Side-chain recognition in a minibinder for RsfS

The target is the ribosomal silencing factor RsfS from a Bacillota bacterium.

Target sequence: MKPEQVAALVAKSALDKKAEDVVILDMQELPPMTDYFVICTANNNLHQRAVRDEIIARTKEAGIKLRHREDGEGSRWVLLDYGDVVVHIFQQAEREFYALERLWGDAPKLAVSP

Starting binder sequence: SPYEAAKPQLRLFHRRFQEAVKEGDVSAARFWLANIRHLARKQDAPELKEFIEDYIAENQVEYDALEAAARQ

Co-folded model of the target and the binder:
């Protein structure tokens, strides 16, 4: 599965669990971090877990290997590293605090299709 | 080159990490360390990969010390 298709699958999975403000950043023309970031917002810890678990389940079904995760108990952000796609699930305050979209403001945003 | 392209991002992430450690902000320190670690995964150049891995090891020591202190 191509990295753009992985990003689209992740974004759809987040939307299916009603994550807010789901954004795909195209990082291919920027210094080599990854090919895509998928960034979304969850309302609370329970919602964050539901979004995380849906993404992991759907990517596993598609044969996409999860390489690393950051999702400690009580954490208000989750990182899922699929290599060419990196997923960030934030609660609203953390999304505003870390401001990755501002940091990578030159990255094109891809359309997110339900 | 990938080495030169990645170096400014590494400096930025490390500065943010150091600021978080100075402020005692364990969550932010962990966040920036995770971003440094991911940067290493995309490097094809052996010299840059080794350099970033050394950075990760050094930053991990600082992070572990911060986390331990916060638990006291």
């Amino acid at each position: 599965m191509k990295p753009e298709q992985v990003a689209a699958l992740v974004a759809k999975s987040a939307l299916d669990k009603k994550a807010e403000d789901v954004v795909i950043l195209d990082m291919q023309e920027l210094p080599p971090m990854t090919d895509y970031f998928v960034i979304c917002t969850a309302n609370n810890n329970l919602h964050q877990r539901a979004v995380r678990d849906e993404i992991i389940a759907r990517t596993k079904e598609a044969g996409i290997k999860l390489r690393h995760r950051e999702d400690g108990e009580g954490s208000r952000w989750v990182l899922l590293d699929y290599g060419d796609v990196v997923v960030h699930i934030f609660q609203q305050a953390e999304r505003e605090f870390y401001a990755l979209e501002r940091l990578w403001g030159d990255a094109p945003k891809l359309a997110v299709s339900p | 080159s990938p080495y030169e392209a990645a170096k400014p991002q590494l400096r930025l992430f490390h500065r943010r990490f150091q600021e978080a450690v100075k402020e005692g902000d364990v969550s932010a320190a962990r966040f920036w360390l995770a971003n440094i670690r991911h940067l290493a995964r995309k490097q094809d150049a052996p010299e840059l990969k080794e350099f970033i891995e050394d950075y990760i090891a050094e930053n991990q020591v600082e992070y572990d010390a911060l986390e331990a202190a916060a638990r006291q």

All structures here are computed, and every statement about binding is a prediction from those models, not a measurement.

The first candidate, Ala5Lys/Phe13Asp, is predicted to impair binding. Both positions lie in the binder's first helix, where Ala5 rests against the target's Pro31 and Phe13 against its Met33, Leu103 and Trp104. The candidate has no reliable docked model, but a carboxylate is probably a poor substitute for an aromatic ring on so nonpolar a patch. The starting design remains the current lead.

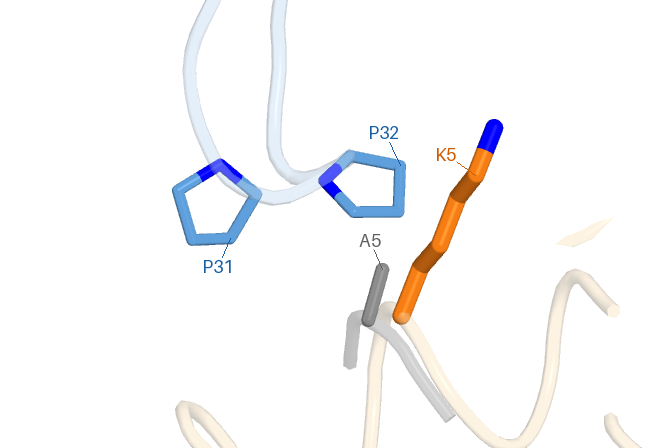
Ala5Lys near the target's Pro31 and Pro32, with the old side chain in gray, the new one in orange and target residues in blue. Dashes in these pictures mark polar contacts in a single prediction; the text counts only contacts that most of the models share.

With Asn35Lys/Gln43Lys, computed binding goes down sharply. Asn35, in the second helix, only grazes the target's Met33 and His88, while Gln43, in the following loop, brushes its Pro32. The new complex cannot be modeled with confidence, and these faint contacts say little about why two added positive charges fare so poorly.

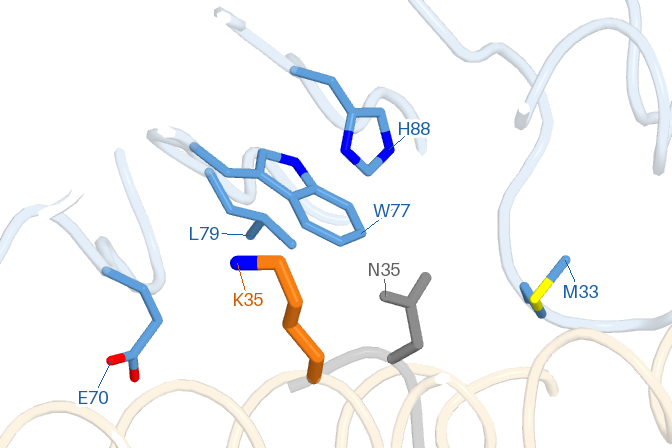
Asn35Lys with the target's Met33, Glu70, Trp77, Leu79 and His88.

Ser27Thr/Lys42Glu is predicted to be strongly deleterious. In the current lead, Ser27 makes a backbone hydrogen bond to the target's Tyr98. Lys42, at the far end of the second helix, lies along the target's Pro32, Met33 and Thr34 and forms a salt bridge with its Asp84. No dependable pose emerges. Glutamate would turn that attraction into repulsion, a plausible cause, though the threonine may contribute.

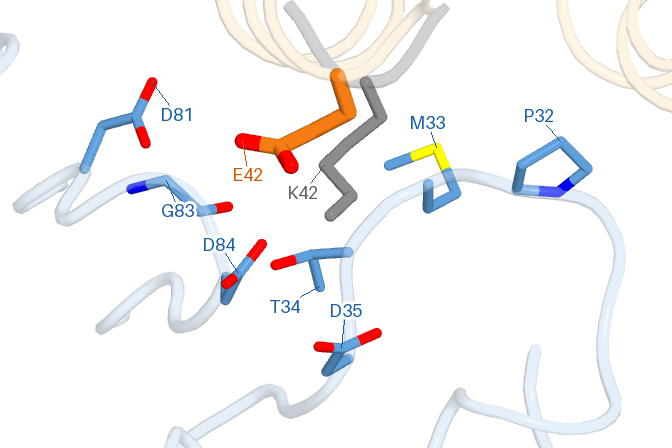
Lys42Glu, overlaid on the earlier design's pose, near the target's Met33, Asp35 and Asp84.

Predicted affinity rises with Ala5Asp/Lys42Arg. Asp5 gives up alanine's contact with the target's Pro31. Arg42 stays against the target's Met33 and Thr34 and now pairs with both Asp35 and Asp84, as its broad guanidinium group is well shaped to do. Next door, the binder's Arg41 settles against the target's His68 and is no longer close to the like charge of its Arg67. Better charge pairing is a likely explanation, although neither edit is tested alone. This candidate becomes the current lead.

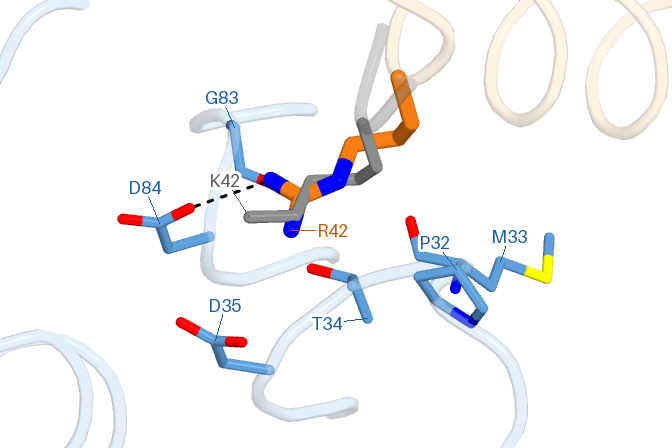
Lys42Arg with the target's Met33, Thr34, Asp35 and Asp84.

For Asp25Gly/Arg30Ile, predicted binding is greatly reduced. Asp25, in the loop before the second helix, has only a glancing contact with the target's Phe97, and Arg30 donates a hydrogen bond to the target's Ser75. Isoleucine cannot make that bond, and glycine may loosen the loop. With no trustworthy pose, these effects cannot be told apart, and both edits are dropped.

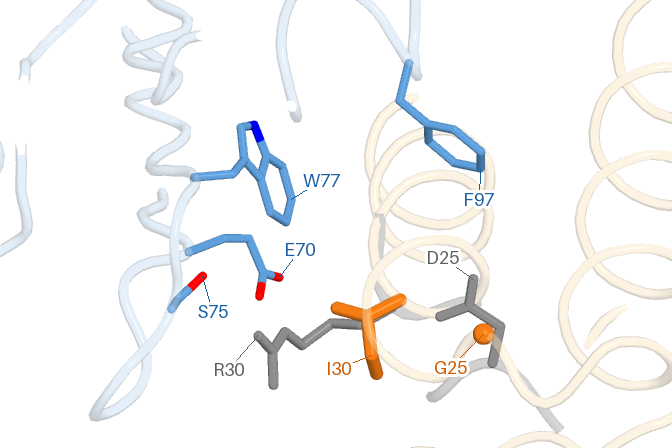
Arg30Ile and Asp25Gly, overlaid on the earlier design's pose, near the target's Glu70, Ser75, Trp77 and Phe97.

Phe31Tyr/His38Gln is predicted to be beneficial. The binder's Phe31 sits among the target's Trp77, His88, Phe90, Tyr98 and Leu100. Tyrosine keeps the aromatic neighbors, loses Leu100 and adds a hydrogen bond to His88. Further along the helix, Gln38 preserves histidine's hydrogen bond to the backbone of the target's Met33 and its contact with Val86, but loses the bond to Asp81 and the packing against Met33. Elsewhere, the binder's Ala6, Leu12 and Ser27 gain contacts with the target's Pro32, Trp104 and Trp77, respectively, so the benefit may be spread across the interface. Both edits pass into the current lead.

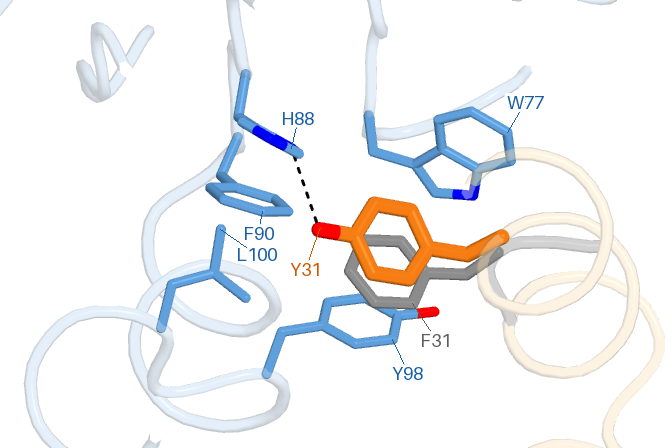
Phe31Tyr among the target's Trp77, His88, Phe90, Tyr98 and Leu100.

Computed binding goes up with Tyr3Glu/Tyr31Phe/Ile56Val. Positions 3 and 56, in the first and third helices, make no lasting contact with the target before or after. The restored Phe31 gives up the hydrogen bond to the target's His88 and regains Leu100, suggesting that this pocket needs the ring more than the hydroxyl. The binder's Ser27 recovers its backbone bond to the target's Tyr98 and Gln38 comes to rest against Met33, while Ala6, Gln9 and Leu12 in the binder's first helix lose contacts. No single edit can be credited, and all three are carried forward.

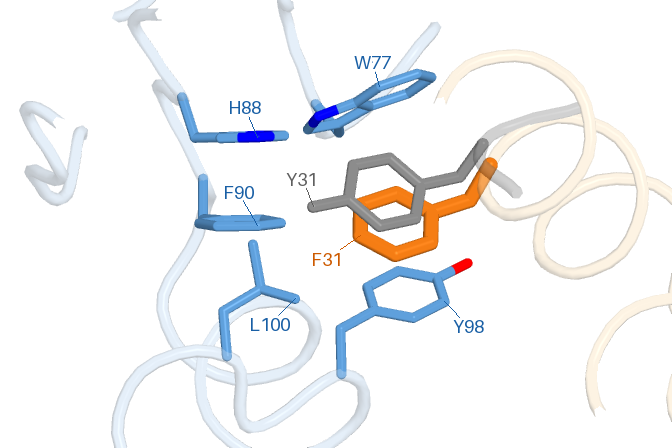
Tyr31Phe among the target's Trp77, His88, Phe90, Tyr98 and Leu100.

Gln9Leu/Ala28Leu/Arg30Glu is predicted to impair binding severely. In the current lead, Gln9 touches the target's Met33 and Trp104, Ala28 fits against its Tyr98 with a backbone hydrogen bond, and Arg30 pairs with its Glu70. The candidate finds no convincing placement. Leucine may be too bulky for the space beside Tyr98, and Glu30 would face another carboxylate, but any of the edits could be responsible.

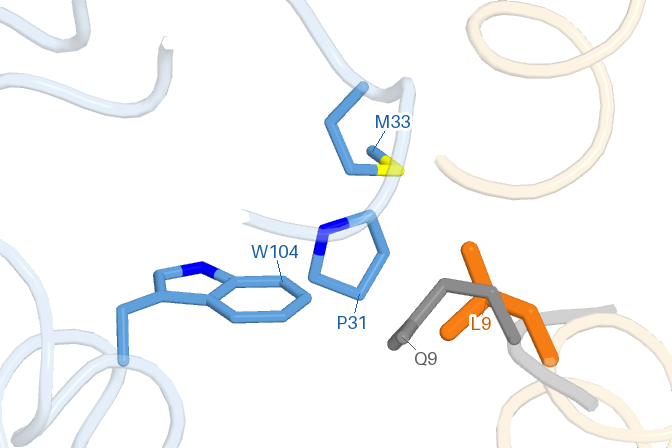
Gln9Leu, overlaid on the earlier design's pose, near the target's Pro31, Met33 and Trp104.

Predicted affinity falls steeply with Phe31Ile/Asn35Thr, and the docking becomes uncertain. Isoleucine is hydrophobic, but it lacks the reach and flat face that Phe31 presents to the target's Trp77, Phe90 and Tyr98. Threonine shortens the lightly engaged side chain one turn away. Both new residues also branch at the beta carbon, which helices tend to disfavor, so poorer packing and a less stable helix are both possible.

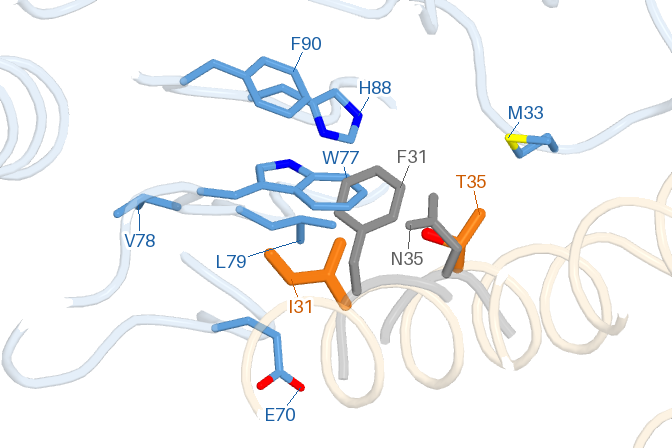
Phe31Ile and Asn35Thr with the target's Met33, Trp77, Leu79, His88 and Phe90.

Pro2Leu/Gln9Phe/Phe31Ile is predicted to be highly deleterious. Pro2 only skims the target's Pro32, and Gln9 lies against its Met33 and Trp104, where a phenyl ring would need more room. Again no reliable complex is obtained. Phe31Ile is shared with the preceding candidate, which casts suspicion on the missing ring without isolating its effect.

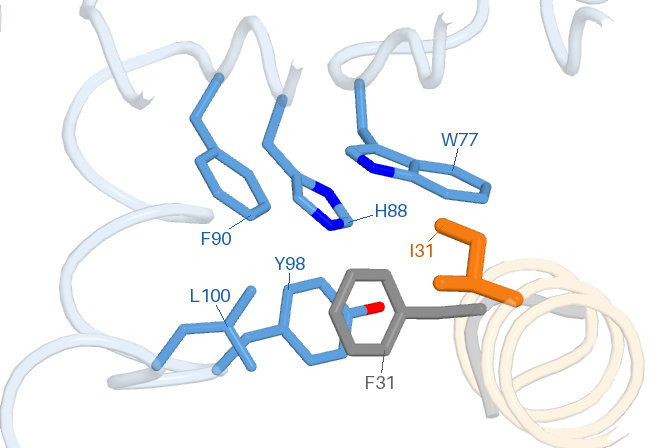
Phe31Ile, overlaid on the earlier design's pose, among the target's Trp77, His88, Phe90, Tyr98 and Leu100.

With Glu3Tyr/Asn35Leu, computed binding drops far below that of the current lead. Position 3 still makes no stable contact. Leu35 reaches beyond the target's Met33 and His88 toward Leu79, Leu100 and Trp104, yet touches them all only lightly, and the binder's Arg30 gains a hydrogen bond to the target's Ser75. These contacts do not account for the loss. They do show that a nonpolar side chain near nonpolar neighbors need not pack well.

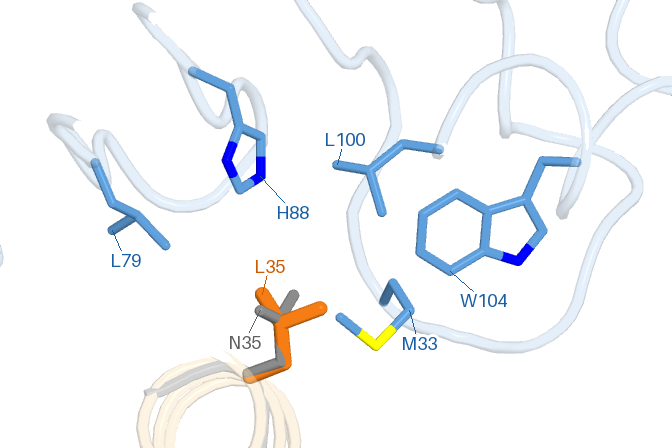
Asn35Leu with the target's Met33, Leu79, His88, Leu100 and Trp104.

The single edit Arg37Lys is predicted to improve binding. Arg37, in the second helix, forms a salt bridge with the target's Glu70, whereas lysine scarcely reaches that residue. The binder's Phe13 also loses contact with the target's Trp104. The gain belongs to this edit, though the contacts leave it unexplained. An exposed salt bridge may be worth little when water competes for both partners. The current lead now carries Lys37.

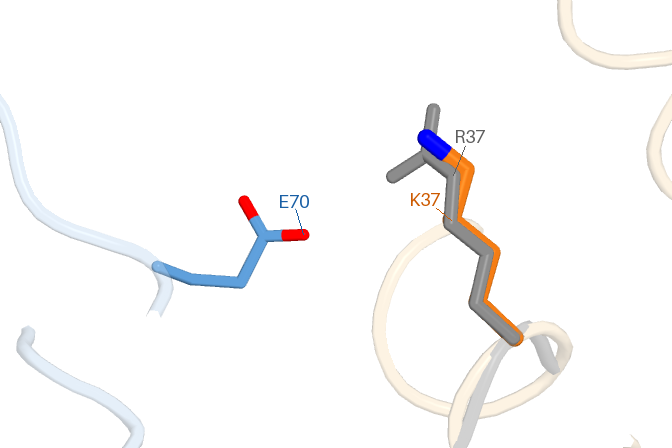
Arg37Lys beside the target's Glu70.

Arg30Gln is predicted to be neutral. Arg30 pairs with the target's Glu70 and lies against its Trp77, and glutamine keeps only the Trp77 contact. The positive charge therefore seems dispensable when an uncharged polar side chain can still cover the indole. This makes the lost arginine contacts alone an unlikely explanation for the earlier candidates with isoleucine or glutamate here. The current lead keeps Arg30.

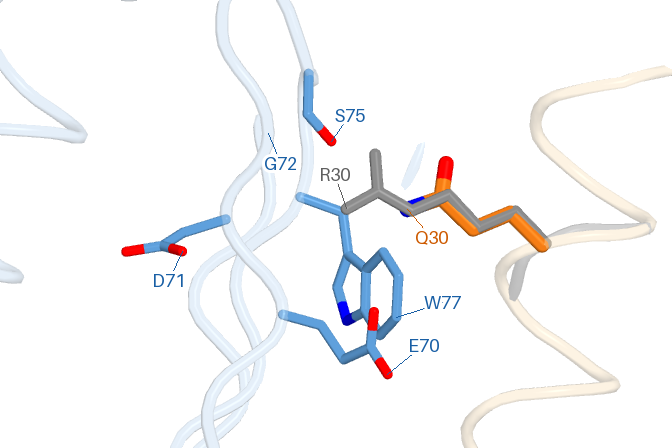
Arg30Gln near the target's Glu70, Ser75 and Trp77.

Predicted binding is much reduced by Trp32Arg/Lys37Arg/Gln38Asn, and no pose can be assigned with confidence. The binder's Trp32 lies against the target's Tyr98, so arginine would replace an aromatic partner with a charge. Asparagine is one methylene shorter than Gln38 and may fall short of the target's Met33 backbone and Val86. The return to Arg37 also undoes an edit predicted to help, so all three could contribute.

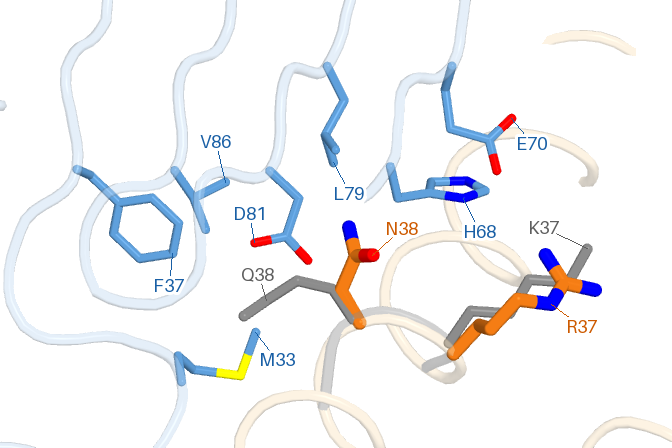
Gln38Asn and Lys37Arg, overlaid on the earlier design's pose, near the target's Met33, Glu70, Asp81 and Val86.

Asp25Val brings a large fall in predicted affinity. The binder docks differently, and position 25, formerly at the fringe of the target's Phe97, now meets its His68. Since aspartate contributes so little direct contact, its role may be to shape the loop leading into the second helix. That inference also fits the earlier candidate with glycine here.

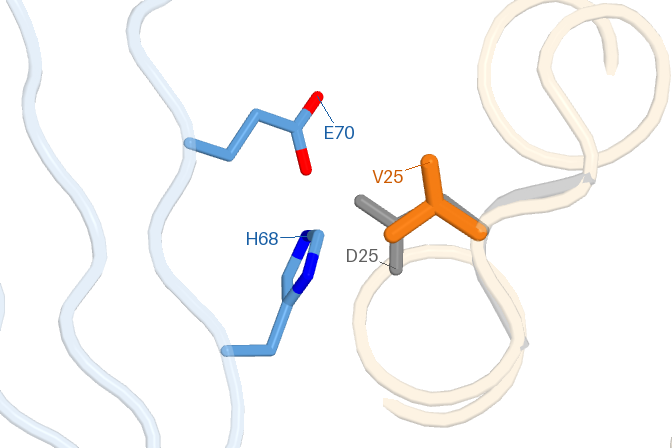
Asp25Val near the target's His68 and Glu70, with the old binder overlaid on the new pose.

Computed binding goes down markedly with Arg41Thr. Arg41 rests against the target's His68 and forms a salt bridge with its Asp81. The short, uncharged threonine loses both interactions and only just reaches Asp81, and a new contact between the binder's Asp5 and the target's Pro31 does not compensate. Unlike the salt bridges to Glu70, this combination of charge pairing and packing appears to matter greatly.

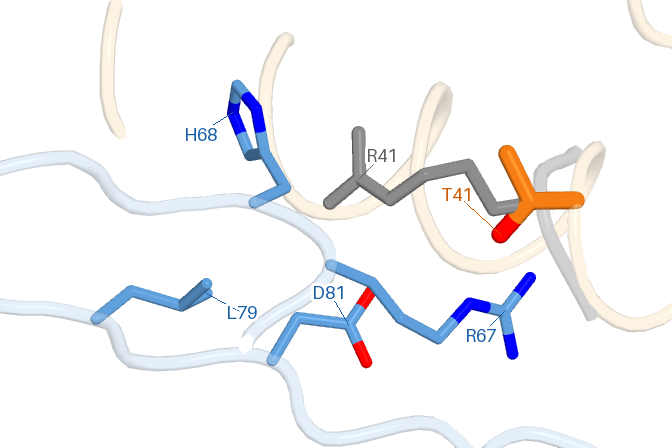
Arg41Thr with the target's Arg67, His68, Leu79 and Asp81.

Phe13Gln/Arg41Gln is predicted to be strongly deleterious. Gln13 retains only a trace of phenylalanine's contact with the target's Met33. Gln41, though longer than threonine, likewise loses the target's His68 and the salt bridge to Asp81. Other contacts rearrange: the binder's Leu12 and Trp32 gain the target's Leu103 and Leu100, while its Ala34 loses Trp77. The result agrees with a need for arginine's reach and charge at position 41, although the lost ring may add to the cost.

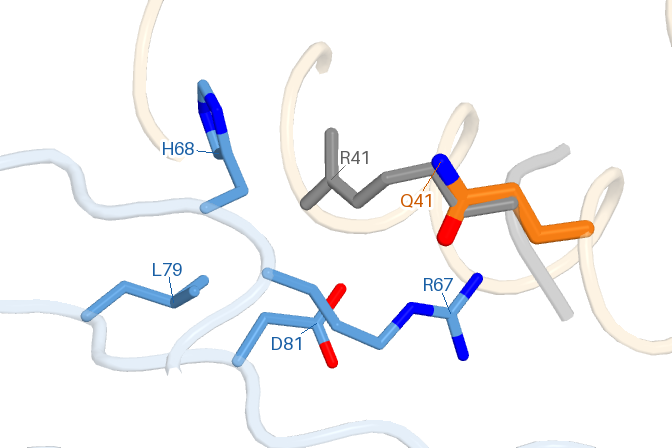
Arg41Gln with the target's Arg67, His68, Leu79 and Asp81.

With Leu12Met/Asn35Arg, predicted binding is reduced. Met12, in the first helix, engages the target's Leu103 more fully than leucine does, and Arg35 extends to the target's Phe37. The binder's Phe13 regains the target's Trp104, while its Ala34 loses Trp77. The added packing brings no net benefit, perhaps because arginine puts a charge in largely nonpolar surroundings without an acidic partner. Neither edit is kept.

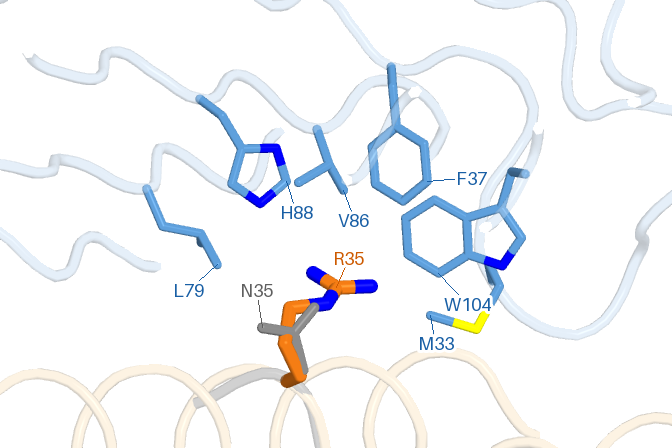
Asn35Arg with the target's Met33, Phe37, Leu79, Val86, His88 and Trp104.

The best design overall is the candidate that introduces Lys37. It differs from the start by Tyr3Glu/Ala5Asp/Arg37Lys/His38Gln/Lys42Arg/Ile56Val, its interface is modeled with confidence, and its predicted binding is greatly improved.

Final binder sequence: SPEEDAKPQLRLFHRRFQEAVKEGDVSAARFWLANIKQLARRQDAPELKEFIEDYVAENQVEYDALEAAARQ

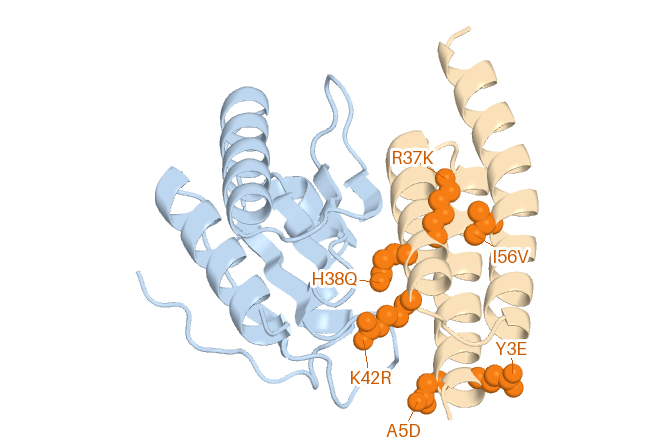
The whole final complex, with the target in pale blue, the binder in pale orange and side chains that differ from the start as orange spheres.

The predictions favor a binder whose second helix carries most of the interface. At one end, they favor an aromatic ring at position 31 among the target's Trp77, His88, Phe90, Tyr98 and Leu100, with the small Ala28 and aromatic Trp32 against the target's Tyr98. In the middle, Gln38 supplies a hydrogen bond to the target's Met33 backbone, while the binder's Phe13 and Leu39 give that methionine nonpolar cover. At the other end, long basic side chains are favored: Arg41 for the target's His68 and Asp81, and Arg42 for its Asp35 and Asp84. Salt bridges to the target's Glu70 appear optional, with lysine preferred to arginine at binder position 37 and glutamine tolerated at 30.

Single edits argue most directly against replacing Arg41 with a short neutral residue or Asp25 with valine. Combined edits suggest, less firmly, avoiding an acid at 42, isoleucine at 31 and polar replacements for Phe13. They also favor leaving Asn35 in place, since every candidate that changes it is predicted to bind less well, despite its slight contact with the target.